# Fitting a helical minibinder to a starvation-inducible DNA-binding protein

How does a small protein grip a surface that is partly oily and partly charged? This site on the starvation-inducible DNA-binding protein from the Terrabacteria group mixes tryptophan, methionine and isoleucine with acidic and basic residues. Covering nonpolar surface is generally favorable, while taking water away from a charge is costly unless a partner replaces it.

The target sequence is: MTTIKSPLSKEAREVAGKALQGALVDLLDLALVGKQAHWNVYGRHFRSIHLQLDEVVAFARTSSDTVAERAVAIGVAADGRASTIAETSGLPPIDAGQLSDDDVVKLFIDAFGTIIGRMRERIDVTADPDPVTQDVLIGITSELEKQYWMFQAELA

The starting design, an 85-residue minibinder, is: DELEKLKKELRAYMESFMRDMERSFERYFEFFEEHVKDADEETKKQFMEQFMDFMEWKFEVKMRRLRKMMKAIEEAEEEEEEEHQ

Structure prediction before any mutation:
Amino acid sequence: MTTIKSPLSKEAREVAGKALQGALVDLLDLALVGKQAHWNVYGRHFRSIHLQLDEVVAFARTSSDTVAERAVAIGVAADGRASTIAETSGLPPIDAGQLSDDDVVKLFIDAFGTIIGRMRERIDVTADPDPVTQDVLIGITSELEKQYWMFQAELA
Amino acid sequence: DELEKLKKELRAYMESFMRDMERSFERYFEFFEEHVKDADEETKKQFMEQFMDFMEWKFEVKMRRLRKMMKAIEEAEEEEEEEHQ
Repeated sequence: MTTIKSPLSKEAREVAGKALQGALVDLLDLALVGKQAHWNVYGRHFRSIHLQLDEVVAFARTSSDTVAERAVAIGVAADGRASTIAETSGLPPIDAGQLSDDDVVKLFIDAFGTIIGRMRERIDVTADPDPVTQDVLIGITSELEKQYWMFQAELA
Repeated sequence: DELEKLKKELRAYMESFMRDMERSFERYFEFFEEHVKDADEETKKQFMEQFMDFMEWKFEVKMRRLRKMMKAIEEAEEEEEEEHQ
């Protein structure tokens, strides 16, 4: 196994790595929760929510790849194992079984609000030790905000 | 050299900063026209306030980095002046 050399100090790598790992887990869980809801949603607004959840999953998967690749680039192994997600995700839980369209919208408003808050903290702590990681996280957070608006508009 | 590298990085950052802010405004106005313009006034106010909070936050984060980059250039210019005296 070849370790990638890191341009960051040990302390900077630990801060940036922790931020990236937390983001990775949250985004991977967003994809899982998104698919769970996508399969099980019902109600009058089923079709629009069903399609929107596909966009959420696609974004979450692409963003998780971006985060994992940044982690590896600074010399930090990415950990996306199912047990790690279950233990450390920040997302609210999703119930098993069928989900009404209204419950899905409320769930994702809560999920996006939570993820955005956690991302803003990660962006704050990476400002000095790793501005490149900060920039990556800002870009992802901008898209999370757009998805947040989409689900809030579904309530309107 | 070091000073020229810093100036190139500053220019690239300023361009990226402006493009990102423009893209965010474009996304908001497109979203508003498509999904929000016919909502009640309280909903419109909530979206506008949320967008303004997001933009203020992002602008401040990016401005902090811009200030640091400009300070680094000032320090590099001072070092070059000292070497030539």

All structures and binding effects described here are computed predictions, not measurements. Each step applies one or two changes to the best design so far.

## 1. What does a hydroxyl do at position 31?

F31Y is predicted to diminish binding sharply. In the starting design, F31 on the binder's first helix rests against target W149 and M150. With tyrosine, the binder has no reliable placement on the target. One plausible reason is that the hydroxyl lands among nonpolar groups without a hydrogen-bond partner. F31 stays.

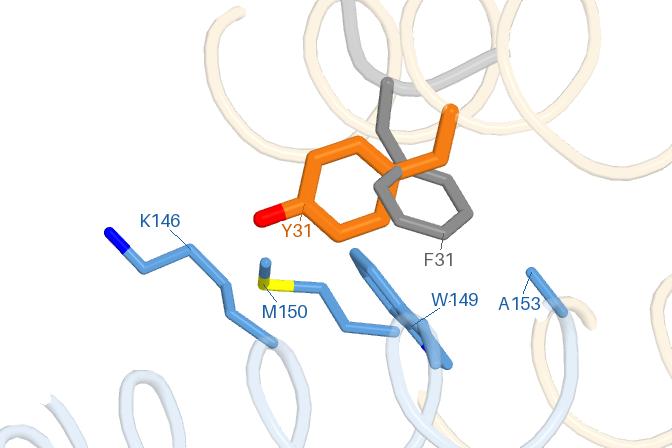
F31Y, with the old side chain in gray, the new one in orange, and target K146, W149, M150 and A153 in blue. In every panel, a dashed line is a polar contact in that particular model; the text counts only contacts that most of the models share.

## 2. How does asparagine fare in the same place?

F31N is also a far poorer predicted binder, and its position on the target is uncertain. Asparagine is small and polar, so it probably cannot replace the broad nonpolar face that phenylalanine offers target W149 and M150. The starting design stands.

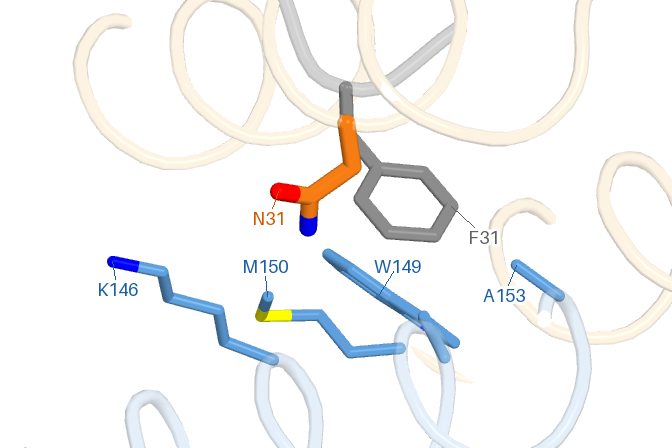
F31N beside target K146, W149, M150 and A153.

## 3. What if the second helix loses one ring and gains another?

F51A with K62F is computed to be strongly unfavorable. Binder F51 originally touches target W149, while K62 has no lasting target contact. The variant yields no trustworthy complex. Uncovering the tryptophan could be responsible, although the pair does not separate the two effects. Neither change is kept.

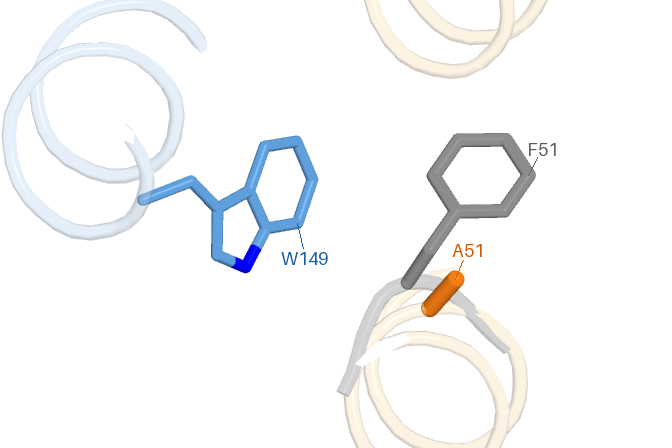
F51A next to target W149.

## 4. What happens when glutamine 50 becomes methionine?

Q50M leaves predicted binding about the same. On the binder's second helix, Q50 forms a hydrogen bond with target Q152, whereas methionine lies against target Y148 and Q152. The new packing may roughly repay the lost bond. Without a clear gain, glutamine remains.

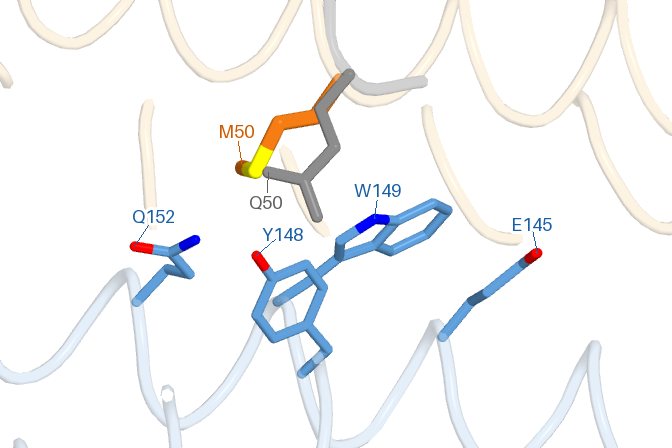
Q50M among target E145, Y148, W149 and Q152.

## 5. How do two tyrosines behave on the first helix?

F31Y with H35Y underperforms badly in silico. Both original residues touch target M150, and F31 also meets W149, but the variant cannot be placed with confidence. Since F31Y alone has a similar effect, this says little about H35Y. Both are dropped.

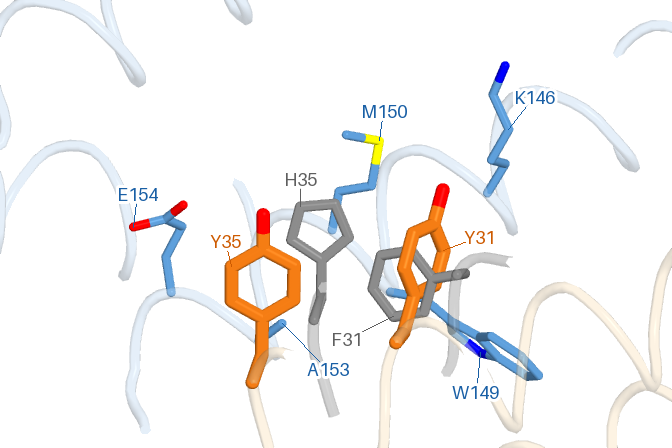
F31Y and H35Y with target K146, W149, M150, A153 and E154.

## 6. What comes of a longer acid and a leucine?

D53E with K58L, both on the second helix, is expected to hurt binding. Glutamate preserves aspartate's salt bridge to target R120. Leucine still touches target I138 but cannot make lysine's hydrogen bond to S142.

Elsewhere, binder F47 loses target Q152 and A153, binder W57 loses target T141, and binder D20 comes near the like charge of target D135. The fit seems to loosen, though neither change can be singled out here. The starting design is retained.

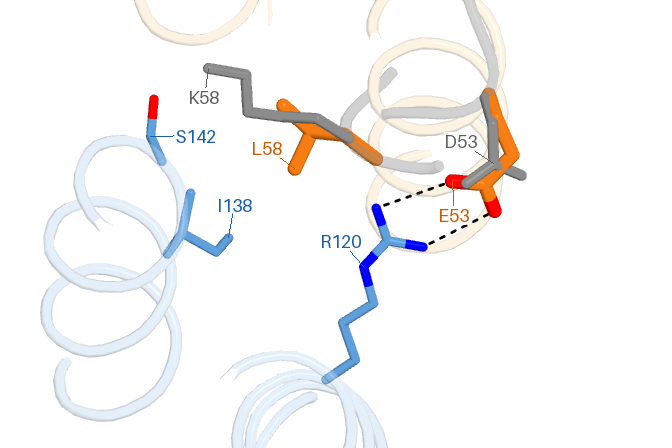
K58L and D53E alongside target R120, I138 and S142.

## 7. What do more hydrophobic residues do at 35 and 39?

H35F with A39M is predicted to boost binding greatly. On the first helix, phenylalanine takes over histidine's contact with target M150, offering a less polar ring to a greasy side chain. In the binder's loop, A39 has no steady partner, but the longer methionine reaches target A153 and A156.

Together they appear to cover more nonpolar surface, although the share due to each is unknown. Both are carried forward in the best design so far.

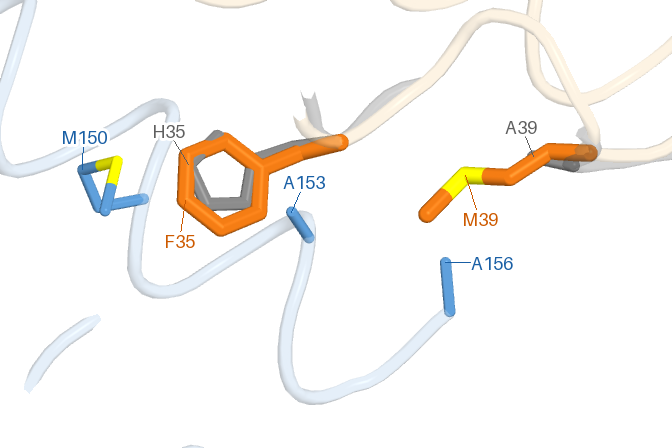
H35F and A39M with target M150, A153 and A156.

## 8. Does a hydroxyl matter at position 59?

F59Y makes a much poorer predicted binder. Neither ring at this second-helix position has a steady target contact. Even so, binder Y28 parts from target W149, binder W57 from target T141, and binder D53 loses its salt bridge to target R120. The hydroxyl may disturb the binder's own packing, but the contacts do not establish a cause. F59 stays.

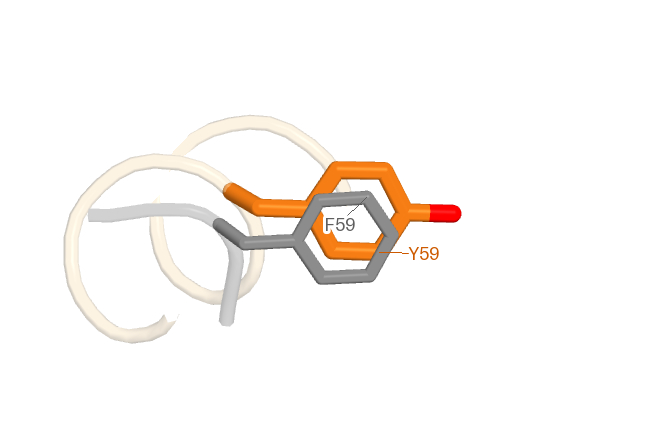
F59Y, with no target residue near enough to be drawn.

## 9. What about removing a hydroxyl at position 13?

Y13F underperforms in silico and is set aside. This first-helix residue makes no consistent contact with the target as either tyrosine or phenylalanine, so the interface does not explain the result.

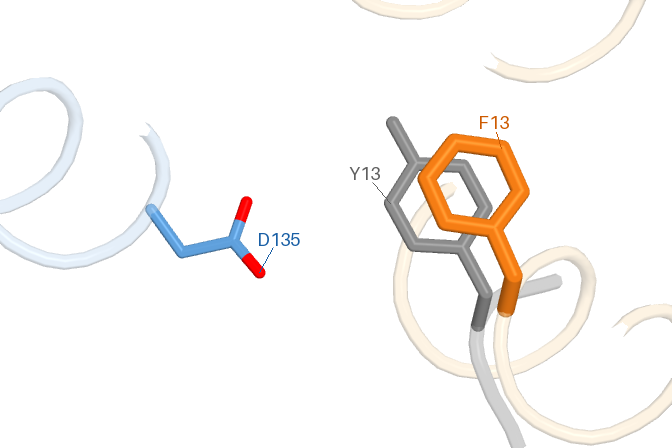
Y13F shown with target D135.

## 10. What if two charged residues become neutral?

D53S with R64L is expected to hurt binding severely. In the best design so far, these second-helix residues form salt bridges, D53 with target R120 and R64 with target D124. Serine and leucine cannot supply those charges, and no dependable bound arrangement emerges. The charge pairs may help align the helix, though their separate importance is unresolved. Both original residues remain.

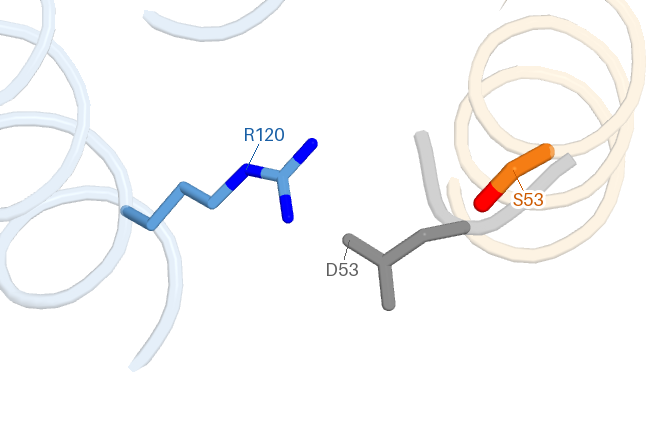
D53S beside target R120.

## 11. How does serine compare with phenylalanine at 35?

F35S is computed to be highly unfavorable. Binder F35 sits against target M150, and with serine the model finds no convincing way to dock the binder. Both histidine and phenylalanine reach that methionine, so serine is probably too short, as well as polar. F35 is kept.

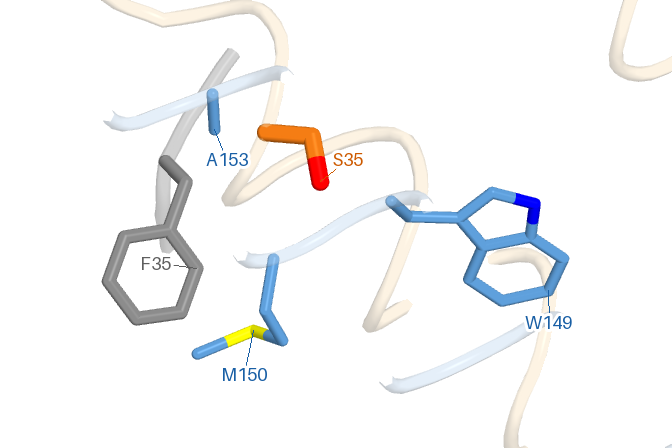
F35S with target W149, M150 and A153, the variant superimposed on the earlier design's pose.

## 12. What does a larger ring do at position 31?

F31W is predicted to diminish binding. Like phenylalanine, tryptophan touches target W149 and M150, but it exchanges A153 for K146. Binder Y28 leaves target W149 for S142 and a hydrogen bond with E143, binder F32 picks up W149, and binder M39 loses target A153 and A156.

A large hydrophobic ring thus still permits a defined complex, but its bulk seems to shift the fit. Phenylalanine remains the choice.

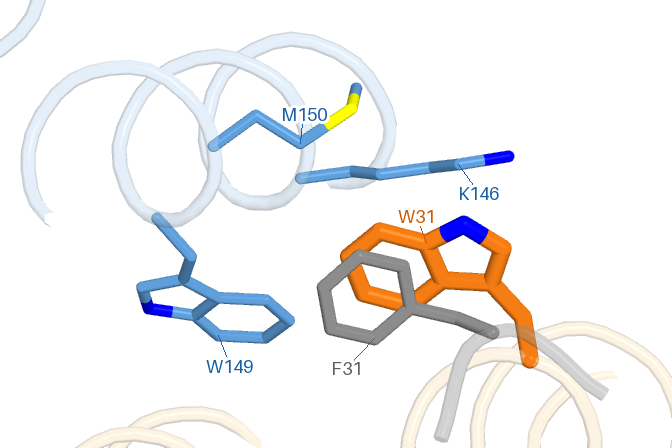
F31W with target K146, W149 and M150, the old binder superimposed on the new pose.

## 13. What does glutamate at 53 do alone?

D53E outperforms the best design so far in silico. Either acid forms a salt bridge with target R120, so the partner is unchanged. Glutamate's extra methylene may let the charges meet with less strain.

This casts suspicion on K58L in step 6, although that step lacks F35 and M39 and is not an exact comparison. E53 is carried forward with those two.

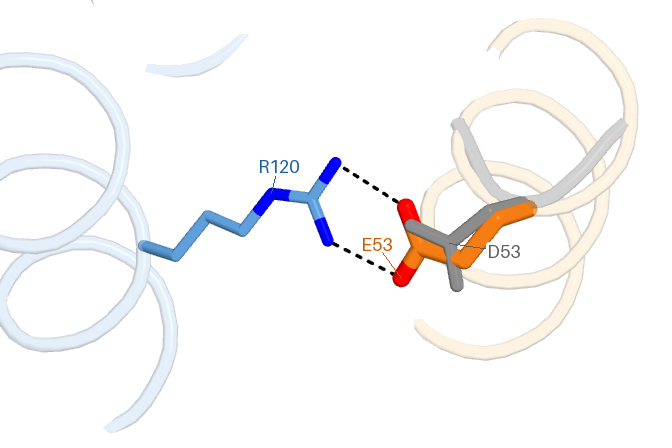
D53E next to target R120.

## 14. How does a flexible chain compare with a ring at 47?

F47M is a far poorer predicted binder. F47, on the second helix, lies against target W149, Q152 and A153, and methionine keeps W149 and A153 but misses Q152. Binder T43 gains a contact with target A156, while binder Y28 loses target W149. Hydrophobicity alone seems insufficient here, and the ring's flat, rigid shape may matter. F47 stays.

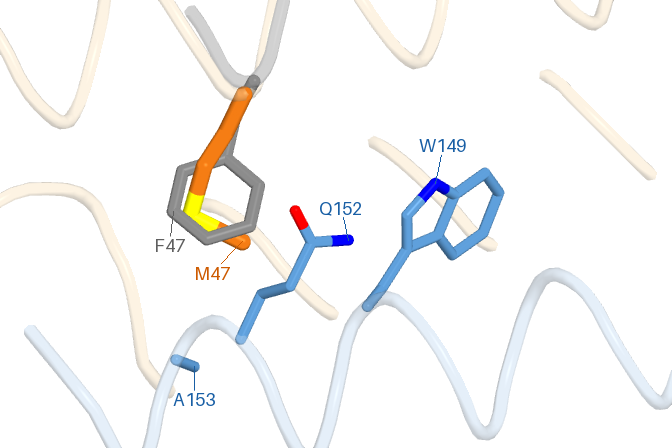
F47M among target W149, Q152 and A153.

## 15. What do glycine and asparagine do to the first helix?

S16G with F25N is expected to hurt binding substantially. Neither position holds a steady target contact before or after. However, binder R27 loses its salt bridge to target E143 and its contact with K146, while binder Y28 settles against target S142 and K146, hydrogen-bonding to the S142 backbone.

Glycine tends to destabilize helices, and replacing phenylalanine may weaken internal packing. Either could shift the helix, and neither change is adopted.

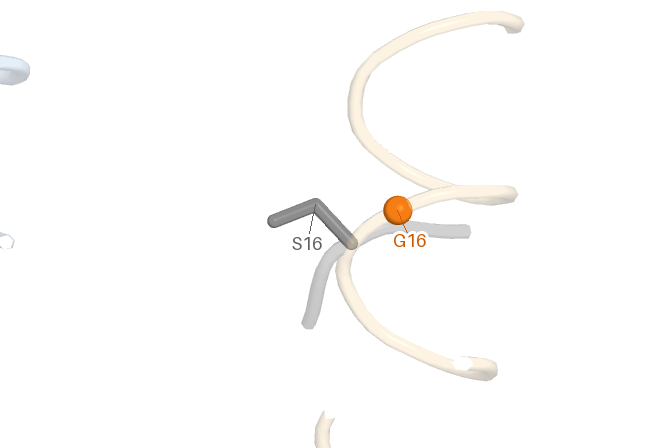
S16G, with the old binder overlaid on the new pose and no target residue close enough to be drawn.

## 16. What follows from a leucine and a charge reversal?

S24L with R27E, both on the first helix, is computed to be unfavorable. Binder R27 pairs with target E143 and lies against K146, despite their shared positive charge. Glutamate engages neither. S24 has no regular partner, and leucine only grazes target S142.

Binder Y28 gains target S142 and a hydrogen bond to E145, but binder F31 and M39 lose their contacts with the target's alanines, and binder D20 approaches the similarly charged target D135. These costs may outweigh any relief from repulsion. The pair is discarded.

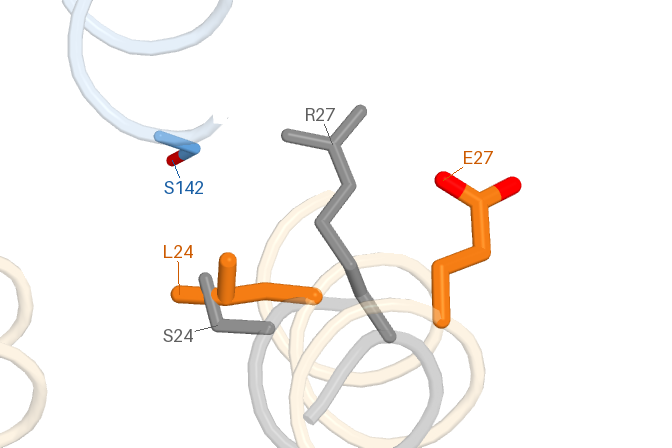
R27E and S24L with target S142, the old binder overlaid on the new pose.

## 17. What does leucine at 24 do alone?

S24L is predicted to diminish binding steeply. Although serine has no steady target contact to lose, the leucine variant has no reliable docking position. Crowding is possible, but the contacts do not explain the result. Because leucine fares less badly alongside R27E, the loss in step 16 cannot simply be blamed on the charge reversal. S24 stays.

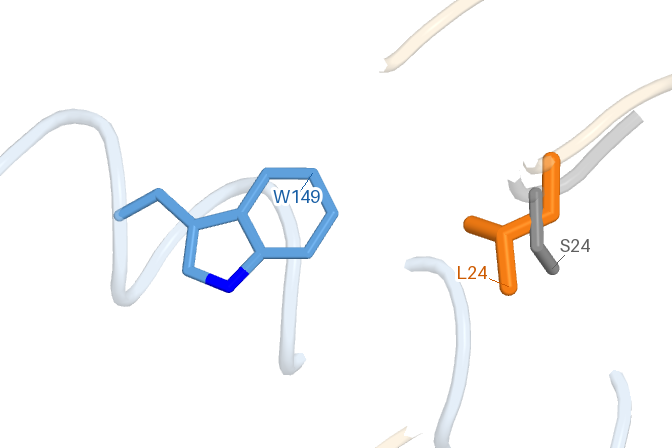
S24L with target W149, the variant overlaid on the earlier design's pose.

## What does this target want from a binder?

The best design overall carries H35F, A39M and D53E. It is a far better predicted binder than the starting design, with a confidently modelled interface.

Its sequence is: DELEKLKKELRAYMESFMRDMERSFERYFEFFEEFVKDMDEETKKQFMEQFMEFMEWKFEVKMRRLRKMMKAIEEAEEEEEEEHQ

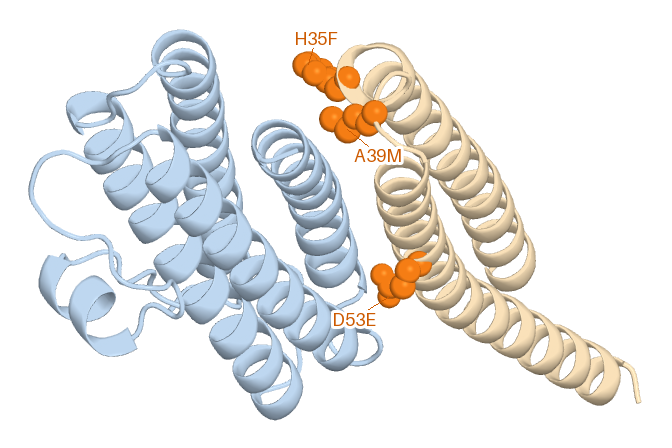
The whole final complex, with the target in pale blue, the binder in pale orange and the side chains changed by H35F, A39M and D53E as orange spheres.

The predictions favor a hydrophobic, largely aromatic cover over target W149, M150 and A153. Binder Y28, F31, F35, F47 and F51 supply it, and M39 extends it to target A156. Shape appears to count: phenylalanine is preferred to tyrosine, asparagine and tryptophan at 31, to serine at 35, and to methionine at 47.

Along the second helix, the favored design adds packing from F54, W57 and V61, and a hydrogen bond from K58 to target S142. Position 50 accepts glutamine or methionine. Opposite charges complete the interface, with binder R27, E53, R64, R65 and K68 meeting target E143, R120, D124, D135 and D128, respectively. At 53, the longer acid is preferred.

The predictions argue against small polar residues in the aromatic cluster and suggest caution about removing salt bridges, though those are only replaced in paired changes. They also favor keeping binder Y13, S24 and F59, where single changes diminish predicted binding even though none of these residues steadily touches the target.